User: The target is the core-binding domain of tyrosine recombinase XerC from Methylobacterium nodulans: PDLREAAAAWLAVLKTERRFSENTVEAYGRDLRQFLAHLARSGAAPDIPALVALKPRDLRAFMAARRAEGVSGRSLMRALAALRSFARHLD

The starting binder is this nanobody: QVQLVESGGALVQPGGSLRLSCAASGFISRNYLMRWYRQAPGKEREWVATILGPTNIIAYEDSVKGRFTISRDDARNTVYLQMNSLKPEDTAVYYCAKGTLVSALFGESASWGQGTQVTVSS

Co-folded model of the target and the binder:
């Protein structure tokens, strides 16, 4: 499936099977979109193979960029949880 | 629980080719991720290539794209790394690992075998 379809399926699973609140699902979706936007700044919009190619330094670069934009530590921790949740979904 | 054994490393001249094998023992689910890493003397271990699950989604480190090909033979429980157009910079001990996208992205520890030595020397 393409990345958009995978993201939609992931959020649906969080809502229906995991019973996350609507606010949490919306926040996780926003966190993923922010990460994908970060990756897209260096070129073409990412696809799933691009995500499979990522390394820990790519995640660290995203976190550093978000901190430079003034994002709080709590929000960064939430973004990491969302990204881990999405990665687990793809696994 | 799964044991992975790498083989096929050798001494080759620049421009040469090698095929590495990663043989697995025990049960292997079709829904997991197999990766190759390499470690050159004095350097940290680095990711080389990944093949994900039954969909065969594949990714390569930039320096090996177009030269290396990862593949699976599910009947033999074996993952291969075909290495063409080898360069001295490819000299390293090569390791395979079974893992997940989570472990790859978040830098989580993996078990490493003894590896197989690849030496590219003029």
């Amino acid at each position: 499936p393409d990345l958009r379809e995978a993201a939609a399926a992931w959020l649906a699973v969080l809502k229906t099977e995991r019973r996350f609140s609507e606010n949490t699902v919306e926040a996780y979706g926003r966190d993923l979109r922010q990460f994908l936007a970060h990756l897209a700044r260096s070129g073409a919009a990412p696809d799933i193979p691009a995500l499979v190619a990522l390394k820990p330094r790519d995640l660290r670069a995203f976190m550093a960029a978000r901190r430079a934009e003034g994002v709080s530590g709590r929000s960064l921790m939430r973004a990491l949880a969302a990204l881990r949740s999405f990665a687990r979904h793809l696994d | 629980q799964v044991q992975l054994v790498e083989s096929g490393g050798a001494l080759v001249q620049p421009g040469g080719s090698l095929r590495l094998s990663c043989a697995a023992s025990g049960f292997i689910s079709r829904n997991y991720l197999m990766r190759w890493y390499r470690q050159a003397p004095g350097k940290e271990r680095e990711w080389v290539a990944t093949i994900l699950g039954p969909t065969n989604i594949i990714a390569y480190e930039d320096s090996v794209k177009g030269r290396f090909t990862i593949s699976r033979d599910d009947a033999r429980n074996t993952v291969y790394l075909q290495m063409n157009s080898l360069k001295p910079e490819d000299t390293a001990v090569y390791y395979c690992a079974k893992g997940t996208l989570v472990s790859a992205l978040f830098g989580e520890s993996a078990s490493w075998g003894q590896g197989t030595q690849v030496t590219v020397s003029s």

Where do they meet?

Expert: On a mostly helical target surface, where hydrophobic V52, L54, L59, L83, A87 and L90 lie beside charged K55, R84 and D91. The nanobody uses CDR3, CDR2 and some framework, numbered sequentially here rather than by an antibody scheme. All structures and outcomes are computed predictions, untested by experiment.

User: The first candidate has L to I at position 105, where the CDR3 leucine touches target L54 and L59. What happens?

Expert: The substitution is expected to help, making this the incumbent, the best design so far. Isoleucine retains only L54, so the contacts don't explain the gain.

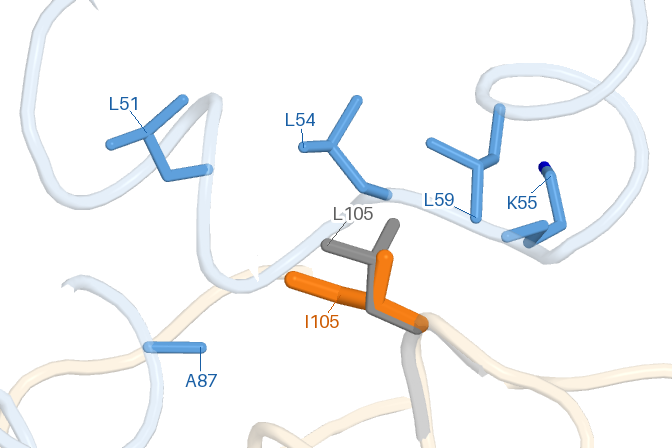
L to I at position 105, old side chain gray and new orange, with target L54 and L59 in blue. Throughout, dashed lines are the polar contacts of just the one model drawn; the description keeps to bonds found in a majority of the models.

User: What about reverting, I to L at position 105, alongside L to V at position 52 in CDR2? Binder I105 touches target L54, while binder L52 grazes target V52, L90 and D91.

Expert: That is predicted to destabilize the complex, so the incumbent stays. The valine meets target V52, and leucine regains L59. Either substitution could be responsible.

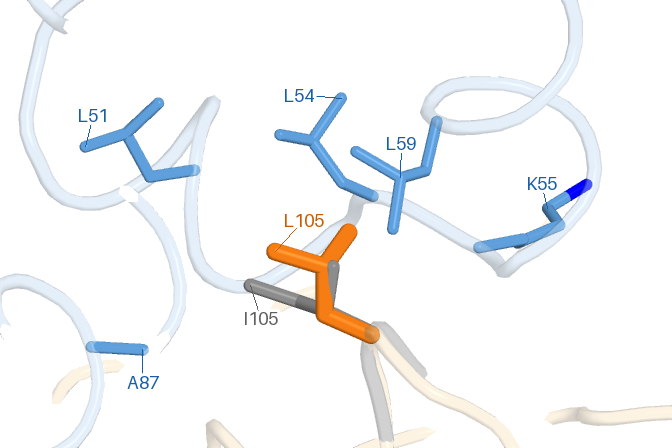
I to L at position 105, near target L54 and L59.

User: And A to Y at position 59 with V to W at position 102? The alanine touches target V52 and A53; the valine contacts R84, A87 and R88, with a backbone hydrogen bond to D91.

Expert: The pair is expected to hurt badly and is dropped. No reliable binding arrangement emerges, perhaps because one or both rings are too bulky.

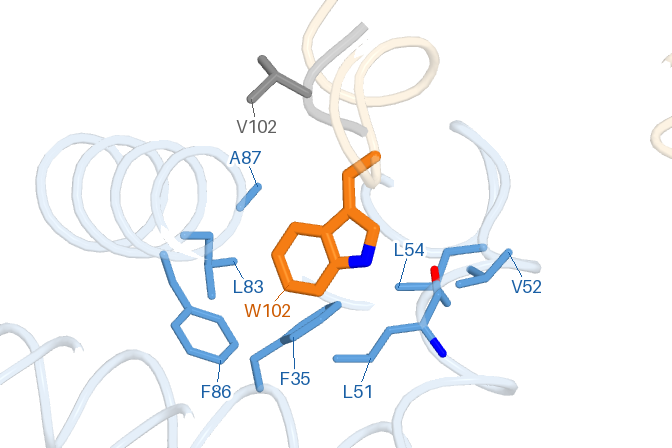
V to W at position 102, with target L54, L83 and A87.

User: Take L to F at position 52, T to R at 55, V to A at 102 and S to A at 103. Binder L52 skims target V52, L90 and D91, and V102 contacts target R84, A87, R88 and D91. The others lack steady partners.

Expert: Together they are predicted to stabilize the complex, and all carry forward. F52 rests against target V52, L90 and D91, R55 reaches target P1, A102 keeps only the backbone bond, and A103 remains unengaged. Fuller packing by phenylalanine may contribute, but no substitution is isolated.

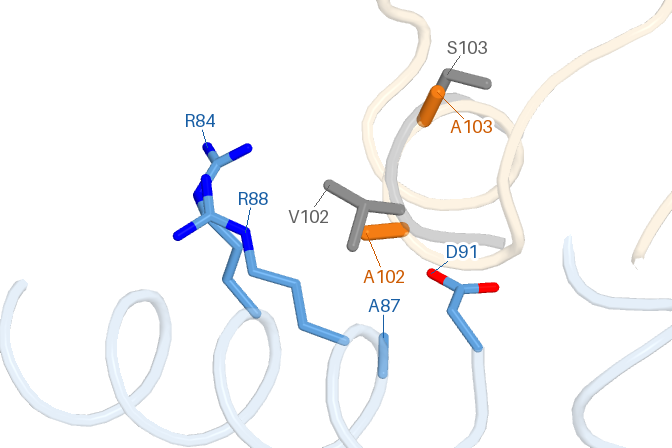
V to A at position 102 and S to A at 103, near target A87 and D91.

User: How about T to N at position 100 and E to Y at 108? Threonine touches target D91, and glutamate forms a salt bridge with R84.

Expert: This candidate is expected to hurt. Asparagine still touches D91, while tyrosine hydrogen-bonds to R84. Losing the charge pair is a plausible cause.

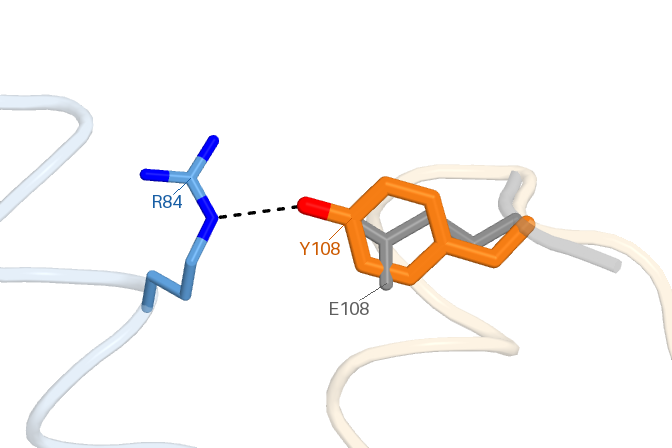
E to Y at position 108, beside target R84.

User: What does A to M at position 59 do, where alanine sits against target V52 and A53?

Expert: It is predicted to destabilize the complex. Methionine adds target P49, but binder W47 loses target A53 and binder T50 loses target V52. The longer side chain probably crowds its neighbors away.

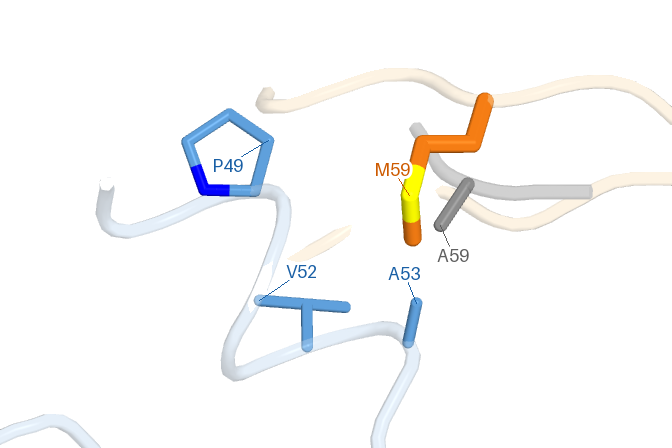
A to M at position 59, with target P49, V52 and A53.

User: Consider R to I at position 55, I to V at 57, F to I at 106 and G to E at 107. On the target, arginine touches P1, isoleucine I48 and P49, and phenylalanine L59, L80, L83 and R84; glycine brushes P56.

Expert: These are expected to hurt considerably. I55 adds target I48, V57 trades I48 for V52, and E107 has no steady partner. I106 loses target L80 and L83, and binder E108 loses its salt bridge; those losses may explain the result.

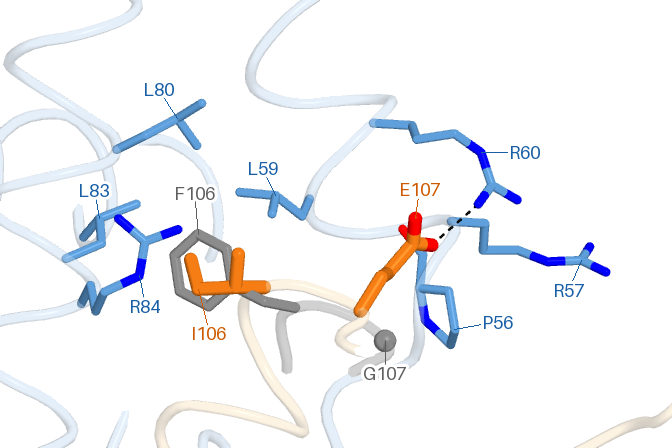
F to I at position 106 and G to E at 107, near target P56, L80 and L83.

User: And F to W at position 52, whose ring lies against target V52, L90 and D91?

Expert: Predicted stability is about unchanged, so phenylalanine stays. Tryptophan keeps V52 and L90 but loses D91, while binder L101 gains target V52. There seems to be room for a larger ring.

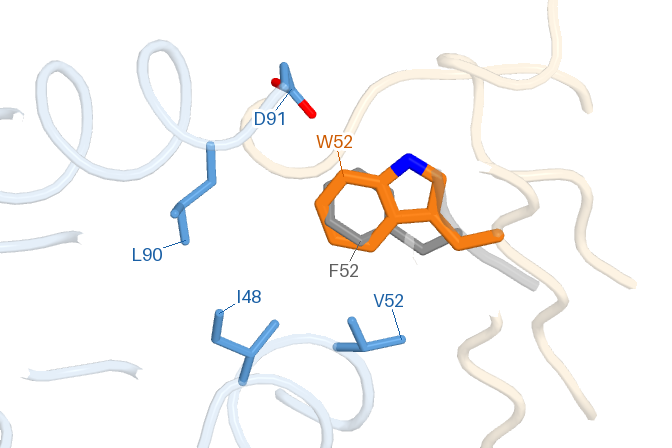
F to W at position 52, with target V52, L90 and D91.

User: What if A to Y at position 59 accompanies F to Q at 106? Alanine contacts target V52 and A53; phenylalanine contacts L59, L80, L83 and R84.

Expert: The combination is predicted to destabilize the complex severely, leaving no dependable pose. Crowding at 59, a polar amide among leucines, or both could be responsible.

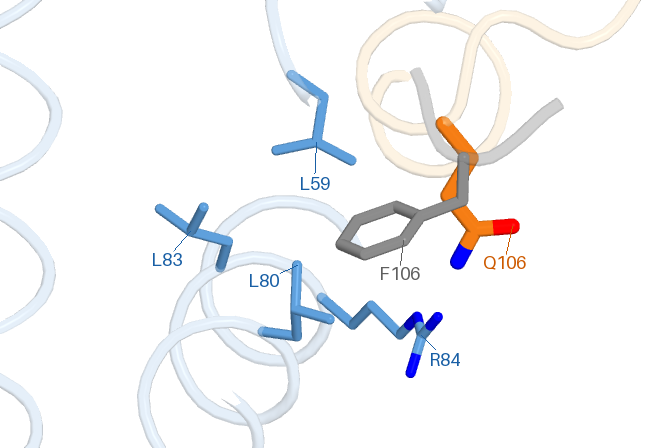
F to Q at position 106, with target L59, L80 and L83.

User: How does I to Q at position 105 fare, given isoleucine's contact with target L54?

Expert: It is expected to hurt greatly. Glutamine keeps L54 and hydrogen-bonds to the target's L51 backbone. Binder L101 gains target V52, but F106 loses target L80. One hydrogen bond probably cannot repay burying an amide.

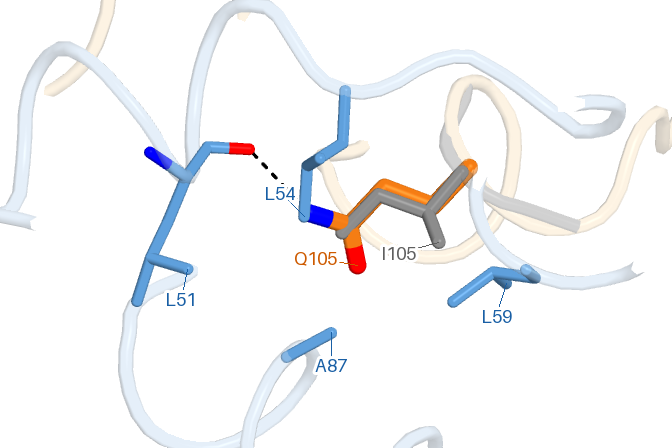
I to Q at position 105, near target L51 and L54.

User: And F to Y at position 106, adding a hydroxyl to the ring against target L59, L80, L83 and R84?

Expert: Tyrosine is predicted to destabilize the complex. It hydrogen-bonds to the backbones of L80 and R84 but stops packing against L80, suggesting this spot prefers a wholly nonpolar ring.

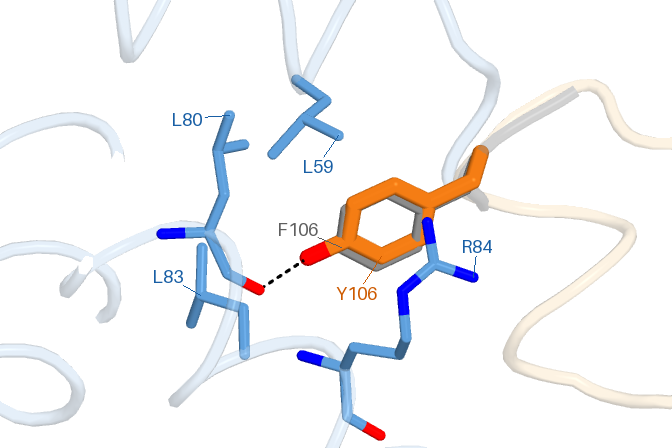
F to Y at position 106, with target L80, L83 and R84.

User: What about F to M at position 52, removing the ring that touches target V52, L90 and D91?

Expert: It is expected neither to help nor to hurt, and the incumbent stands. Methionine keeps only V52, so an aromatic ring appears dispensable.

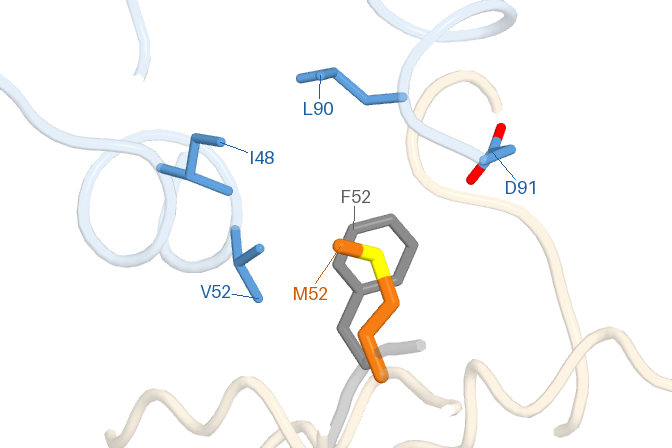
F to M at position 52, near target V52 and L90.

User: Binder I28, in CDR1, has no steady target contact. What comes of I to T at position 28?

Expert: This is predicted to stabilize the complex and joins the incumbent. Threonine has no steady partner either, so the contacts offer no explanation.

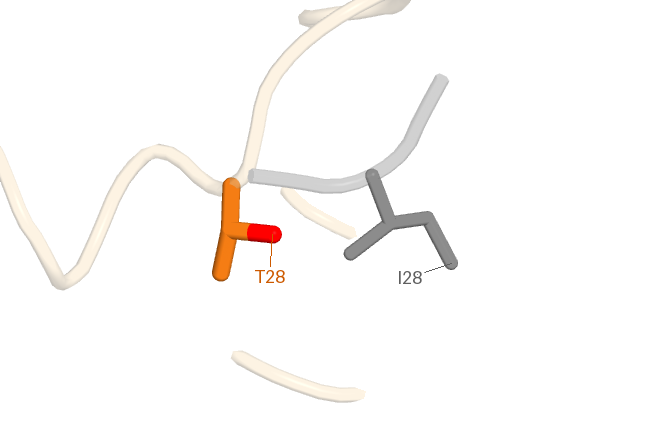
I to T at position 28, with the old binder overlaid on the new pose.

User: And G to S at position 99 with S to G at 109, both CDR3 residues without steady target contacts?

Expert: The pair is expected to help and is kept. Neither new residue engages the target, and binder T100 loses target D91. An effect on loop shape is possible, though unproven.

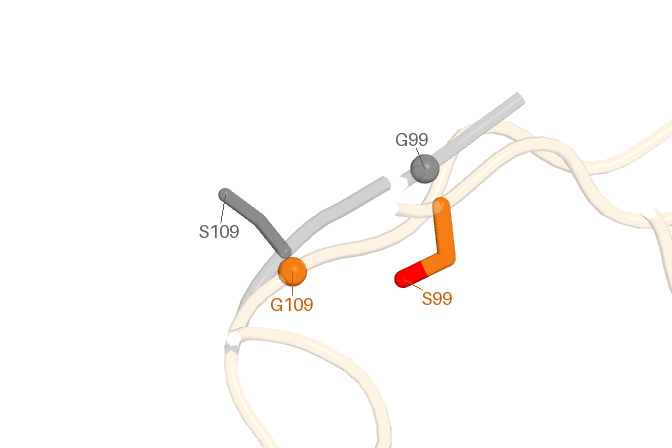
G to S at position 99 and S to G at 109.

User: In this incumbent, I105 touches both target L54 and L59. What does I to L at position 105 do now?

Expert: Little change in stability is predicted, so isoleucine remains. Leucine reaches the same two residues; isoleucine's earlier advantage may depend on its surroundings.

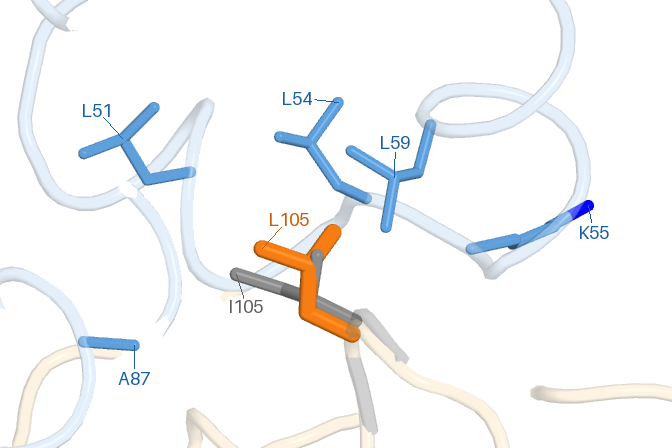
I to L at position 105, with target L54 and L59.

User: Take L to K at position 33, I to F at 105, F to N at 106 and G to A at 107. Binder L33 and G107 graze target V52 and P56 respectively; I105 and F106 cover target L54, L59, L80, L83 and R84.

Expert: This is predicted to destabilize the complex sharply, with no convincing placement for the binder. Losing F106 fits earlier setbacks, though any of the four could contribute.

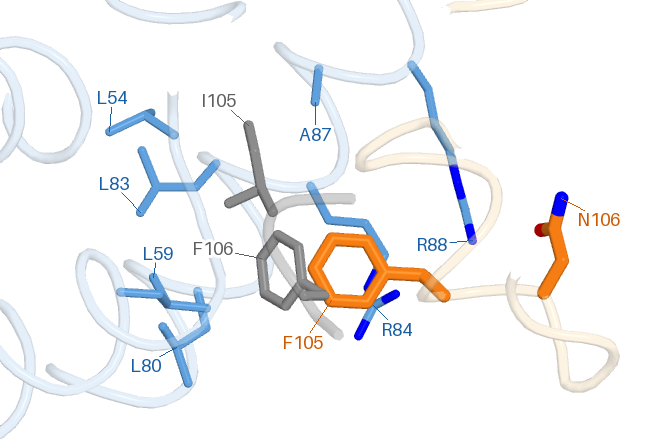
I to F at position 105 and F to N at 106, overlaid on the earlier pose near target L54, L59 and L83.

User: What about R to T at position 55, A to S at 102, A to R at 104 and I to L at 105? On the target, arginine brushes P1, the first alanine contacts A87 and D91, the second skims L54, K55 and P56, and isoleucine touches L54 and L59.

Expert: The set is expected to hurt badly, and no trustworthy pose results. Leucine alone is tolerated, so one suspect is bulky, positive R104 near target K55.

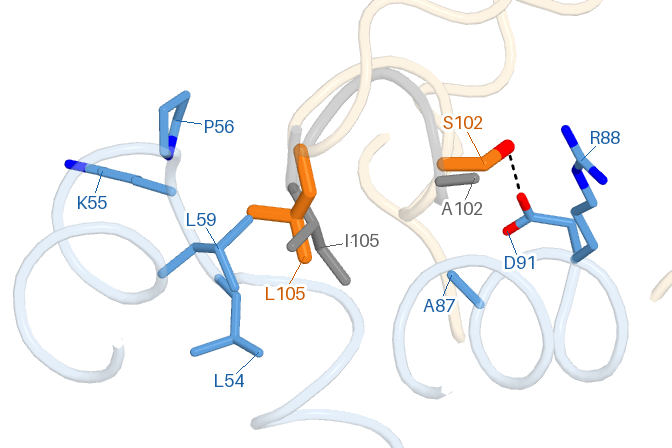
I to L at position 105 and A to S at 102, with target L54, A87 and D91.

User: And L to I at position 101 with A to H at 102? Both old residues touch target A87 and make backbone hydrogen bonds to D91; leucine also touches L90.

Expert: Predicted stability stays level, so neither is adopted. Both backbone bonds persist. I101 adds packing against target V52 and D91, while H102 reaches R88 and hydrogen-bonds to D91. Binder F52 and F106 lose target D91 and L80 respectively, perhaps offsetting the gains.

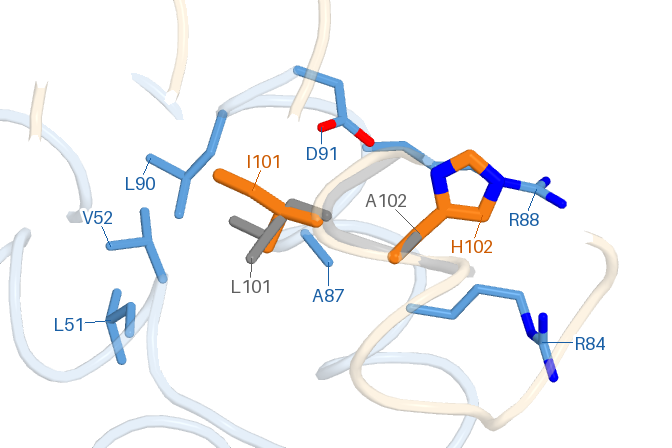
L to I at position 101 and A to H at 102, near target A87, R88 and D91.

User: Consider L to W at position 33, I to M at 58, A to R at 102 and G to M at 107. Alanine contacts target A87 and D91; the others lightly touch V52, P49 and P56 respectively.

Expert: They are predicted to destabilize the complex greatly. W33 meets target V52, L90 and D91, M107 meets P56, and M58 is unengaged. R102 pairs with target D91 but approaches positive R88. That repulsion may matter, as may contacts lost by binder R35, W47 and F52.

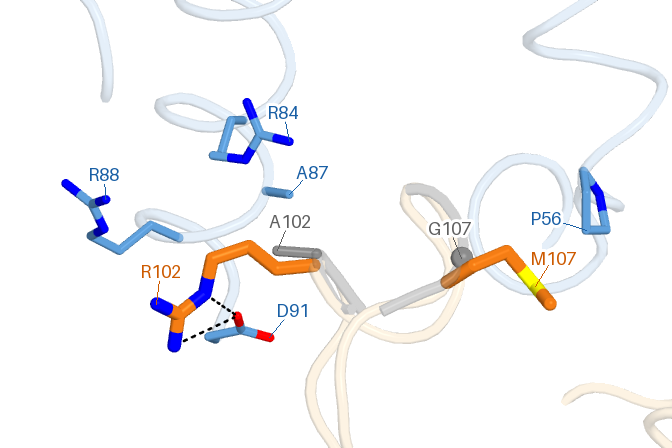
A to R at position 102 and G to M at 107, with target P56, R88 and D91.

User: Which design is best overall?

Expert: The incumbent, whose substitutions to T28, F52, R55, S99, A102, A103, I105 and G109 are together predicted to stabilize the complex greatly relative to the start: QVQLVESGGALVQPGGSLRLSCAASGFTSRNYLMRWYRQAPGKEREWVATIFGPRNIIAYEDSVKGRFTISRDDARNTVYLQMNSLKPEDTAVYYCAKSTLAAAIFGEGASWGQGTQVTVSS

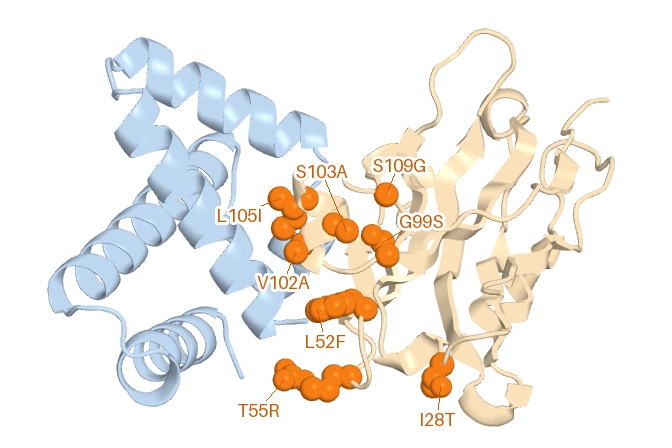
The final complex, target pale blue and binder pale orange, with substituted side chains as orange spheres.

User: What does this target want from a binder?

Expert: The predictions favor nonpolar CDR3 side chains against the target's leucines: isoleucine or leucine at 105, and phenylalanine at 106. Around them, they favor backbone hydrogen bonds from 101 and 102 to target D91, and glutamate at 108 opposite target R84. Binder position 52 accepts phenylalanine, tryptophan or methionine, while a small alanine at 59 appears to let W47 and T50 stay against the target. They argue against polar groups at 105 or 106, bulk at 59 and, less certainly, arginine near target K55 or R88. Extra contacts are not expected to help reliably when they displace existing ones.